Q: The target is a MaoC-like domain-containing protein from Bacillaceae: METKYVSEVYNIPQDKLNQFAEASGGTGKIHIDPEYASQTSFGGTLVHGVLLFALIEKELEFRFPDWHQKGTLKATFVKPVRAGADFVICLEQNQNIEMDVTVICEEKTVVSGKAFIAK

The starting antibody Fv, numbered sequentially along each chain, is: VH: EVQLVESGGGLVQPGGSLRLSCATSGYTFTDYAIHWMRQAPGKGLEWVAGIGTDSGTTSHNQRFMDRFTISVDKSTSTAYMQMNSLRAEDTAVYYCARGLIPSSSYKSTQFGVWGQGTLVTVSS VL: DIQMTQSPSSLSASVGDRVTITCRASQDISYFLNWYQQKPGKAPKLLIYYAALLKSGVPSRFSGSGSGTDYTLTISSLQPEDFATYYCQQEYSTPYTFGQGTKVEIK

Structure prediction before any mutation:
Amino acid sequence: METKYVSEVYNIPQDKLNQFAEASGGTGKIHIDPEYASQTSFGGTLVHGVLLFALIEKELEFRFPDWHQKGTLKATFVKPVRAGADFVICLEQNQNIEMDVTVICEEKTVVSGKAFIAK
Amino acid sequence: EVQLVESGGGLVQPGGSLRLSCATSGYTFTDYAIHWMRQAPGKGLEWVAGIGTDSGTTSHNQRFMDRFTISVDKSTSTAYMQMNSLRAEDTAVYYCARGLIPSSSYKSTQFGVWGQGTLVTVSS
Amino acid sequence: DIQMTQSPSSLSASVGDRVTITCRASQDISYFLNWYQQKPGKAPKLLIYYAALLKSGVPSRFSGSGSGTDYTLTISSLQPEDFATYYCQQEYSTPYTFGQGTKVEIK
């Protein structure tokens, strides 16, 4: 049986990125320095990949109670997510034990992955 | 530029048939599903059917039973809807539409691109 | 089938007004809701997808919110070009269904 889910809209502004950077140790300039980031090919600061990964796991945990004990997530970061951009996390069960994971930002897939829950 | 253009509408008697076409251009046809919607004069929108353009998998609104079937021709980047056993209540403008985000199936909608519509009138 | 009920069916408003249109689903649709604008003689135009994501090119005065069965489209300051009919549409399950529409008219 196929099941699909989508999250509420996420938006991570610069001040929240700075708080996450301090707490996590992810203090690279691409995340916390808008002037530096504006001069890169990305054109602005980026949400940390580890923060996106954590948000995906949070959505999986809310929907699958055994996620912490039995879950495996593999994700590919296809495009960056800028500070202040709106995004959603989509989950779609493709077969019995595996789900497709996507993050949609600015009308594009920015993260593509699979989630697996062991028996 | 992404374009969808419907054709094949017209006047038909009850019990008749028409085939609608949705010619697409400006994008990779097999990357997006195609859906058909309709709108009776002065009425709201109604989803008719959708097709995954690469796989050919379809979903039809059961309200229309098997009277309307959809198909694609990948070589011409065109979707079709065959309409049979037409009734007066099928009088409507018929639209084709494509999703906003690439998808291999009809299960995603977010109809970001629409054709201009083609009028089907079923009357004696 | 999931029924989508819009309120109001029509409204009159002045330029600059804040306009709110609601959409109620007959069951939980978990953010699988899109909003469209349609002007007479034209195809619908997507405004909002996944309940709250603004389509590219749509003015920021449009916003969407809600969860579960209850969703809202808001126009923060109505403009002359916003007089149209608005439709919600669920994509949670087939058959995909639209609300009956809300006509926004100039006062």

A: All structures and binding effects here are model predictions, so experiments might show something different.

Q: Does light-chain Tyr31Ile/Tyr92Asp cost us anything in binding?

A: Yes, a great deal of predicted binding is lost. Tyr31 in CDR-L1 lies against target Val6, Ser7 and Glu8, while Tyr92 in CDR-L3 only grazes target Lys4. With both rings replaced, the antibody cannot be placed reliably, and neither edit can be singled out. The starting design remains the template, the best so far on which edits are made.

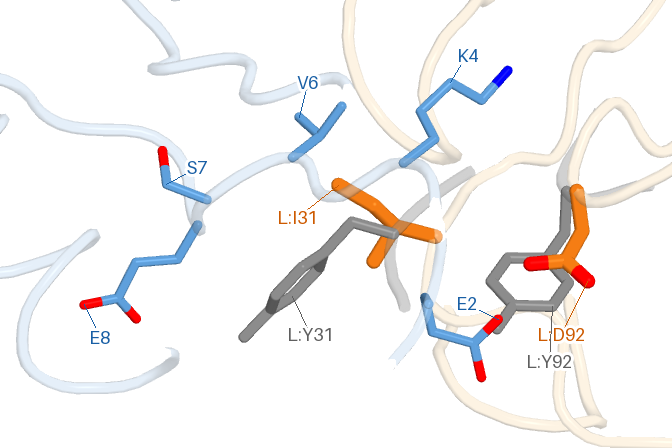
Light-chain Tyr31Ile/Tyr92Asp near target Lys4, Val6, Ser7 and Glu8, with old side chains gray, new ones orange and target residues blue. These views use one predicted model apiece and draw its polar contacts as dashes; the discussion ignores those that don't recur across predictions.

Q: Would light-chain Phe32Gln/Glu91Asp be considered affinity-maturing?

A: No, it sharply erodes predicted affinity. Phe32 in CDR-L1 covers target Lys4, Tyr5 and Val6, and the backbone of Glu91 in CDR-L3 hydrogen-bonds to that lysine. The variant has no dependable binding pose, so the effects of removing the ring and shortening the acid cannot be separated. The template stays.

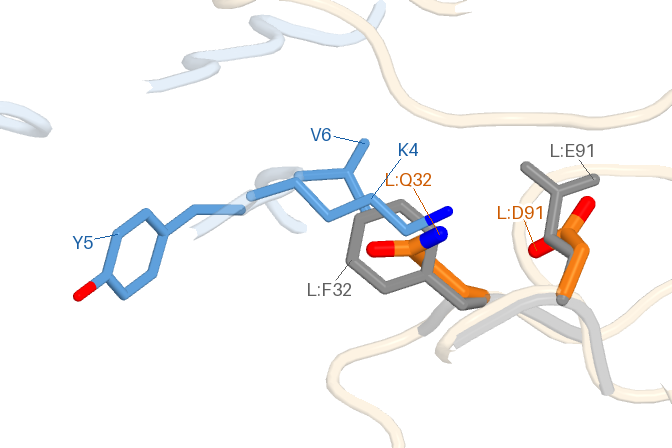
Light-chain Phe32Gln/Glu91Asp laid onto the earlier design's pose, beside target Lys4, Tyr5 and Val6.

Q: Is heavy-chain Tyr106Ala/Lys107Arg a downgrade from the template?

A: No, it is a predicted upgrade and becomes the new template. Both positions are in CDR-H3. Residue 106 has no lasting contact before or after. Lys107 makes a salt bridge with target Glu2 and a backbone hydrogen bond to target Lys4, whereas Arg107 finds no steady partner. The contacts do not explain the gain.

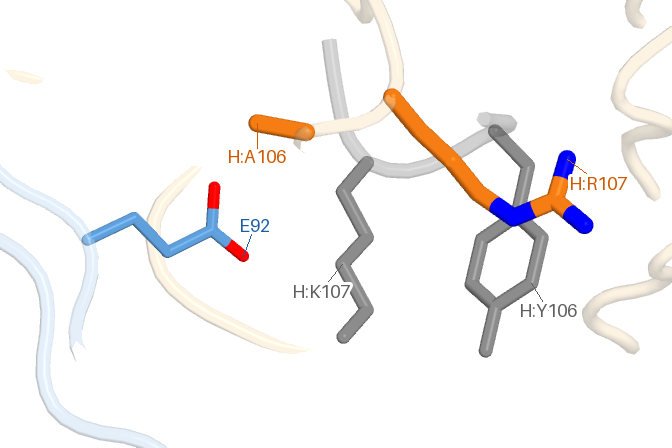
Heavy-chain Tyr106Ala/Lys107Arg near target Glu92, with the old binder laid onto the new pose.

Q: Does the light-chain Tyr31Arg variant bind more tightly or more loosely than the template?

A: More tightly, in the prediction, and the edit is carried forward. Tyrosine rests on target Val6, Ser7 and Glu8. Arginine keeps the Val6 contact and adds a hydrogen bond to the Ser7 backbone. Its long stem and polar tip plausibly suit a spot where a hydrophobic side chain adjoins exposed backbone.

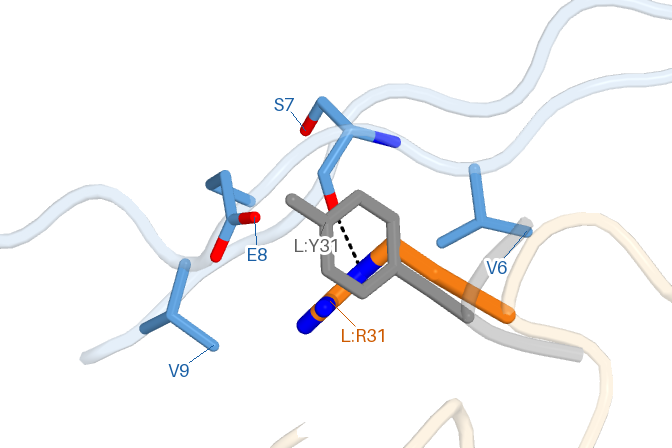
Light-chain Tyr31Arg with target Val6, Ser7, Glu8 and Val9.

Q: Briefly: heavy-chain Ile101Val/light-chain Arg31Leu and binding?

A: No clear predicted effect, so the template stays. In CDR-H3, Ile101 touches target Ile104, Glu107 and Lys108, and the shorter valine misses Lys108. Leu31 gives up the bond to target Ser7 but lies against Val6 and Glu8. Light-chain Tyr92 also shifts from target Lys4 to Glu2, and light-chain Tyr50 leaves target Ile104. Leucine's packing may offset the lost bond, though this step does not isolate it.

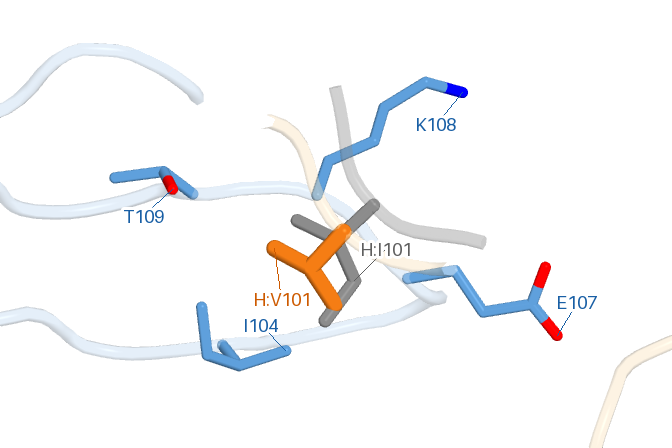
Heavy-chain Ile101Val with target Ile104, Glu107, Lys108 and Thr109.

Q: Does light-chain Tyr50Glu sacrifice binding strength?

A: Yes, computed strength falls steeply, and the edit is dropped. Tyr50 in CDR-L2 sits on a hydrophobic patch formed by target strand residues Val6, Val88, Cys90 and Ile104. With glutamate, no convincing complex emerges. The likely reason is that a broad ring gives way to a charge that is costly to bury.

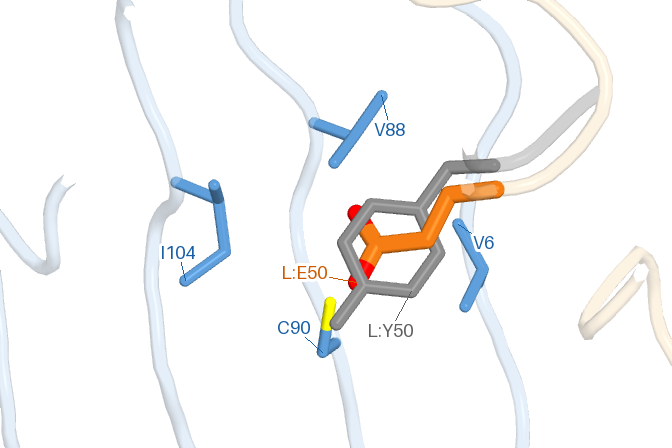
Light-chain Tyr50Glu with target Val6, Val88, Cys90 and Ile104.

Q: Does light-chain Leu53His cost us any binding?

A: Yes, modelled binding weakens, and the template keeps leucine. Leu53 in CDR-L2 nestles against target Val9, Asp86 and Val88. Histidine hydrogen-bonds to the Asp86 backbone and adds Phe87, but loses Val9. Elsewhere, light-chain Ser30 gains a bond to the target Lys4 backbone, while light-chain framework Tyr49 loses one to the target Glu107 backbone. The new polar contacts apparently do not replace leucine's hydrophobic fit.

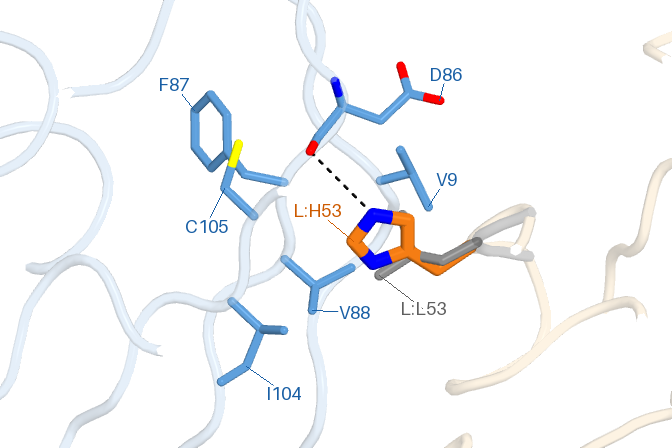
Light-chain Leu53His with target Val9, Asp86, Phe87 and Val88.

Q: Would light-chain Leu53Gly mature affinity?

A: No, predicted affinity erodes severely, so leucine stays. Glycine removes the side chain that meets target Val9, Asp86 and Val88, and the pose becomes uncertain. It probably leaves the valines uncovered and may also loosen the binder's loop.

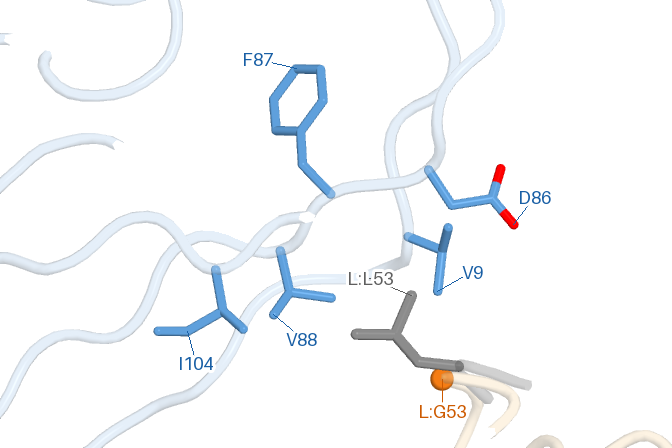
Light-chain Leu53Gly with target Val9, Asp86, Phe87 and Val88.

Q: Should light-chain Phe32Asn be considered a downgrade?

A: No, it is a computed upgrade and joins the template. Phenylalanine spans target Lys4, Tyr5 and Val6, while asparagine touches only Lys4. Light-chain Ser30 now settles against target Tyr5, and light-chain Tyr92 loses a backbone hydrogen bond to Lys4. A smaller, polar residue may let CDR-L1 sit better along this strand. Size and polarity are no guarantee, since glutamine here fares badly when paired with light-chain Glu91Asp.

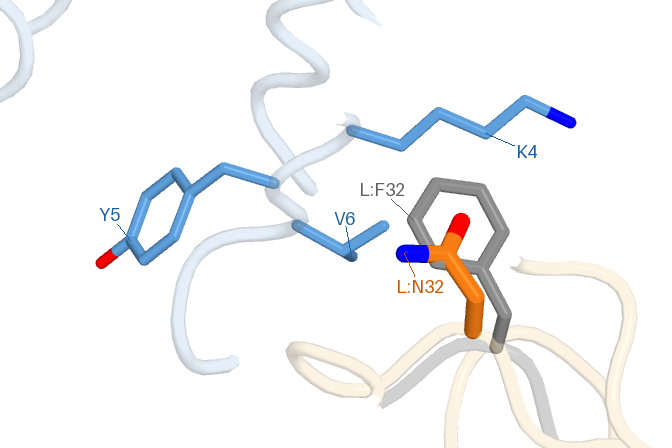
Light-chain Phe32Asn with target Lys4, Tyr5 and Val6.

Q: Does heavy-chain Leu100Arg make binding tighter or looser?

A: Much looser, by prediction, and it is not kept. Leu100 in CDR-H3 leans on target Glu107. Arginine does too, and hydrogen-bonds to its backbone, while heavy-chain Arg107 gains a backbone bond to target Lys4. However, heavy-chain Ile101 loses target Glu107, and light-chain Tyr50 and Leu53 lose target Ile104 and Asp86, respectively. The long, charged side chain seems to win its bond at the expense of surrounding packing.

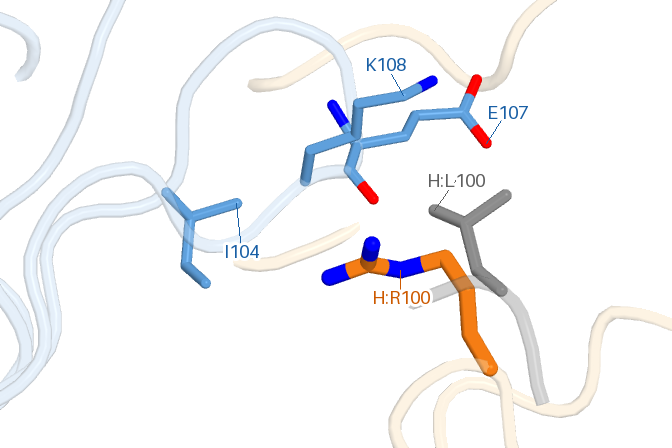
Heavy-chain Leu100Arg with target Ile104, Glu107 and Lys108.

Q: In short: light-chain Leu53Met and binding?

A: No real change is expected, and the template stands. Methionine keeps leucine's contacts with target Val9, Asp86 and Val88 and adds Phe87. Heavy-chain Arg107 gains a salt bridge with target Glu2, while light-chain Tyr49 loses its bond to the target Glu107 backbone. Another hydrophobic side chain of similar size appears to serve equally well.

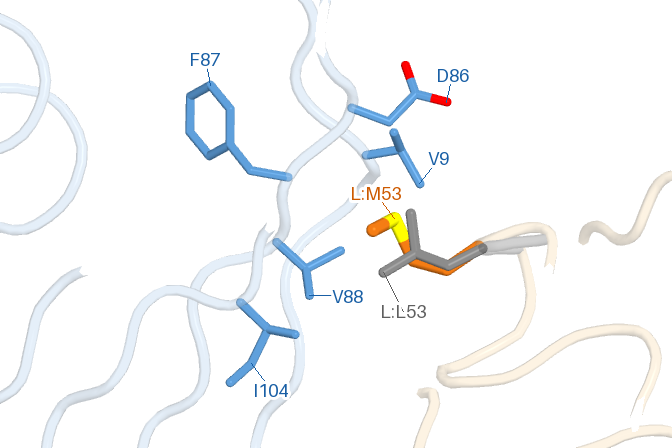
Light-chain Leu53Met with target Val9, Asp86, Phe87 and Val88.

Q: Does heavy-chain Leu100Asp/light-chain Ser30Val sacrifice strength?

A: Yes, predicted strength drops, and neither edit is kept. Asp100 still touches target Glu107, putting like charges close together. In CDR-L1, Val30 keeps serine's contact with target Tyr5 but loses the backbone-to-backbone hydrogen bond with Val6. Light-chain Tyr49 and Ser56 gain hydrogen bonds to target Glu107, evidently without compensating. Either edit, or both, could be responsible.

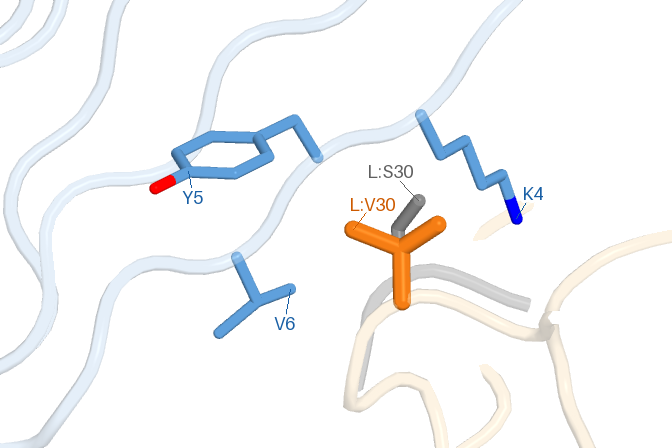
Light-chain Ser30Val with target Lys4, Tyr5 and Val6.

Q: Does heavy-chain Ala106Tyr/Arg107Lys cost us anything?

A: No, modelled binding holds about level, and the template retains Ala106 and Arg107. Residue 106 again has no steady partner. Arg107 by now packs against target Glu92 and forms a salt bridge with it, and lysine preserves the bridge. This step reverses the earlier pair of edits, so their benefit may depend on the surrounding sequence.

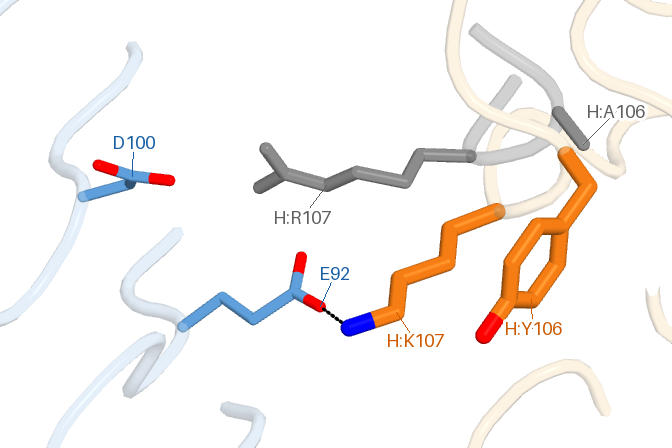
Heavy-chain Ala106Tyr/Arg107Lys with target Glu92 and Asp100.

Q: Would heavy-chain Ile101Val alone be affinity-maturing?

A: No, predicted affinity stays flat, and isoleucine remains. In this template, both side chains reach target Ile104, Glu107 and Lys108, suggesting that isoleucine's extra carbon contributes little.

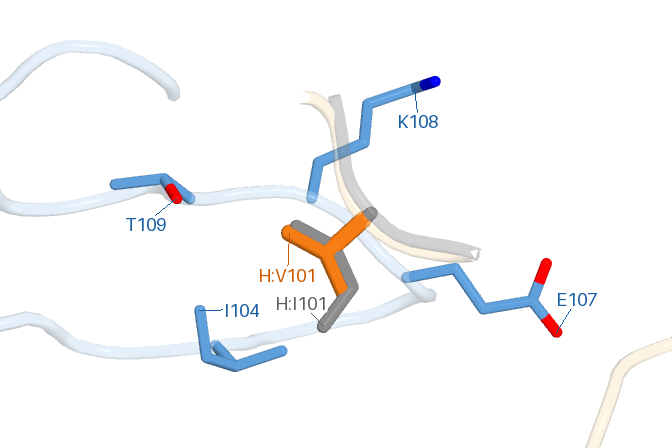
Heavy-chain Ile101Val beside target Ile104, Glu107, Lys108 and Thr109.

Q: Is heavy-chain Leu100Ile a downgrade from the template?

A: No, it is predicted to be a lateral move, and leucine stays. Isoleucine rests on target Glu107 as leucine does, and heavy-chain Arg107 gains a backbone hydrogen bond to target Lys4. The position seems to tolerate different branching when size and hydrophobicity are conserved.

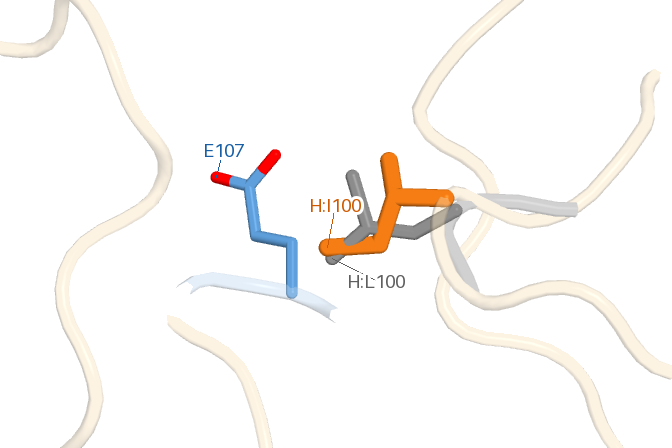
Heavy-chain Leu100Ile with target Glu107.

Q: Does the light-chain Ser30Trp variant bind more tightly or more loosely?

A: Neither; it is expected to bind about as well, so serine remains. Both residues touch target Tyr5 and pair their backbone with that of target Val6. That bond needs no particular side chain, which may explain why so much added bulk changes so little.

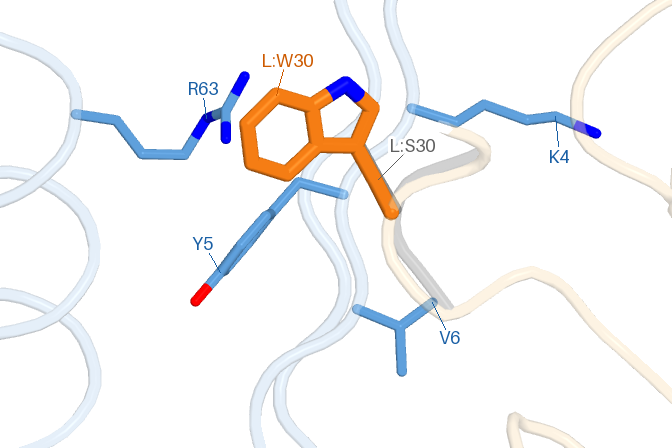
Light-chain Ser30Trp with target Lys4, Tyr5, Val6 and Arg63.

Q: Does light-chain Arg31Ile sacrifice binding strength?

A: Yes, the predicted loss is large, and arginine stays. In this template, Arg31 lies along target Val6, Ser7 and Glu8, hydrogen-bonds to the Val6 backbone and forms a salt bridge with Glu8. Isoleucine only touches Val6. Neighboring light-chain Ser30 also loses both its Tyr5 contact and its Val6 backbone bond, although heavy-chain Arg107 gains packing and a salt bridge with target Glu2. Since leucine is tolerated in an earlier paired step, lost charge may not be the whole cause. Isoleucine's branching next to the backbone may disturb the loop.

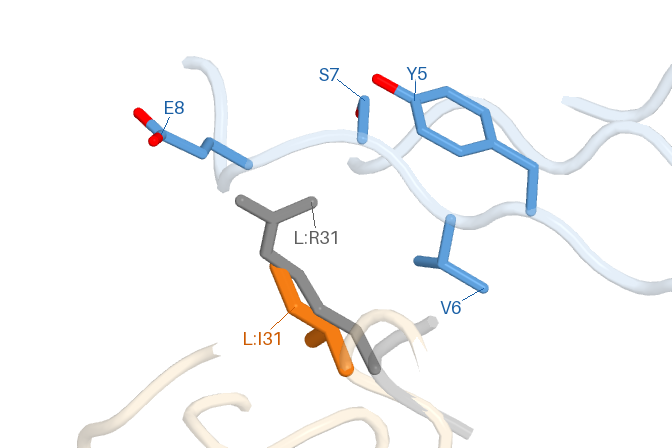
Light-chain Arg31Ile with target Tyr5, Val6, Ser7 and Glu8.

Q: Which design is best overall?

A: The template carrying heavy-chain Tyr106Ala/Lys107Arg and light-chain Tyr31Arg/Phe32Asn. It is predicted to bind far better than the start, with a confidently modelled interface. Its sequence is: VH: EVQLVESGGGLVQPGGSLRLSCATSGYTFTDYAIHWMRQAPGKGLEWVAGIGTDSGTTSHNQRFMDRFTISVDKSTSTAYMQMNSLRAEDTAVYYCARGLIPSSSARSTQFGVWGQGTLVTVSS VL: DIQMTQSPSSLSASVGDRVTITCRASQDISRNLNWYQQKPGKAPKLLIYYAALLKSGVPSRFSGSGSGTDYTLTISSLQPEDFATYYCQQEYSTPYTFGQGTKVEIK

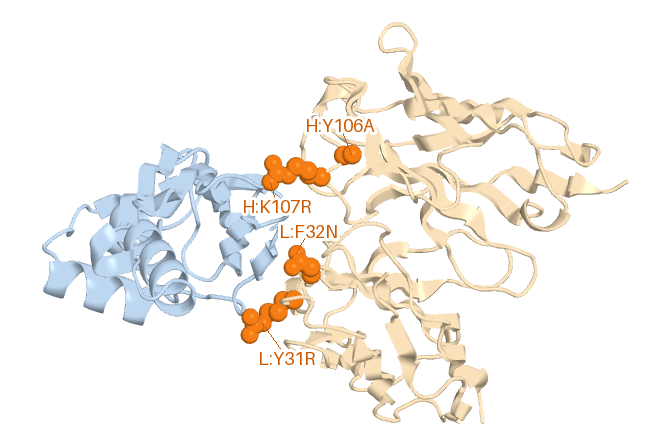
The whole final complex, with the target pale blue, the binder pale orange and side chains that differ from the start as orange spheres.

Q: What does this target want from a binder?

A: The predictions favor hydrophobic cover from CDR-L2: an aromatic ring at light-chain 50 over target Val6, Val88, Cys90 and Ile104, and leucine or methionine at light-chain 53 against target Val9 and Val88.

They also favor a CDR-L1 that follows the target from Lys4 to Glu8. Light-chain 30 supplies a backbone bond, as serine or tryptophan. At light-chain 31, arginine combines packing with polar contacts, and at 32, asparagine does better than phenylalanine.

In CDR-H3, leucine or isoleucine at heavy-chain 100 and isoleucine or valine at 101 suit the region around target Glu107. Either arginine or lysine at heavy-chain 107 can pair with target Glu92.

The predictions argue against glutamate at light-chain 50, glycine or histidine at 53, isoleucine at 31, and arginine at heavy-chain 100. Heavy-chain Asp100 and light-chain Val30, Gln32, Asp91 and Asp92 are suspect only from paired edits. In general, they disfavor trading established hydrophobic packing for an extra hydrogen bond.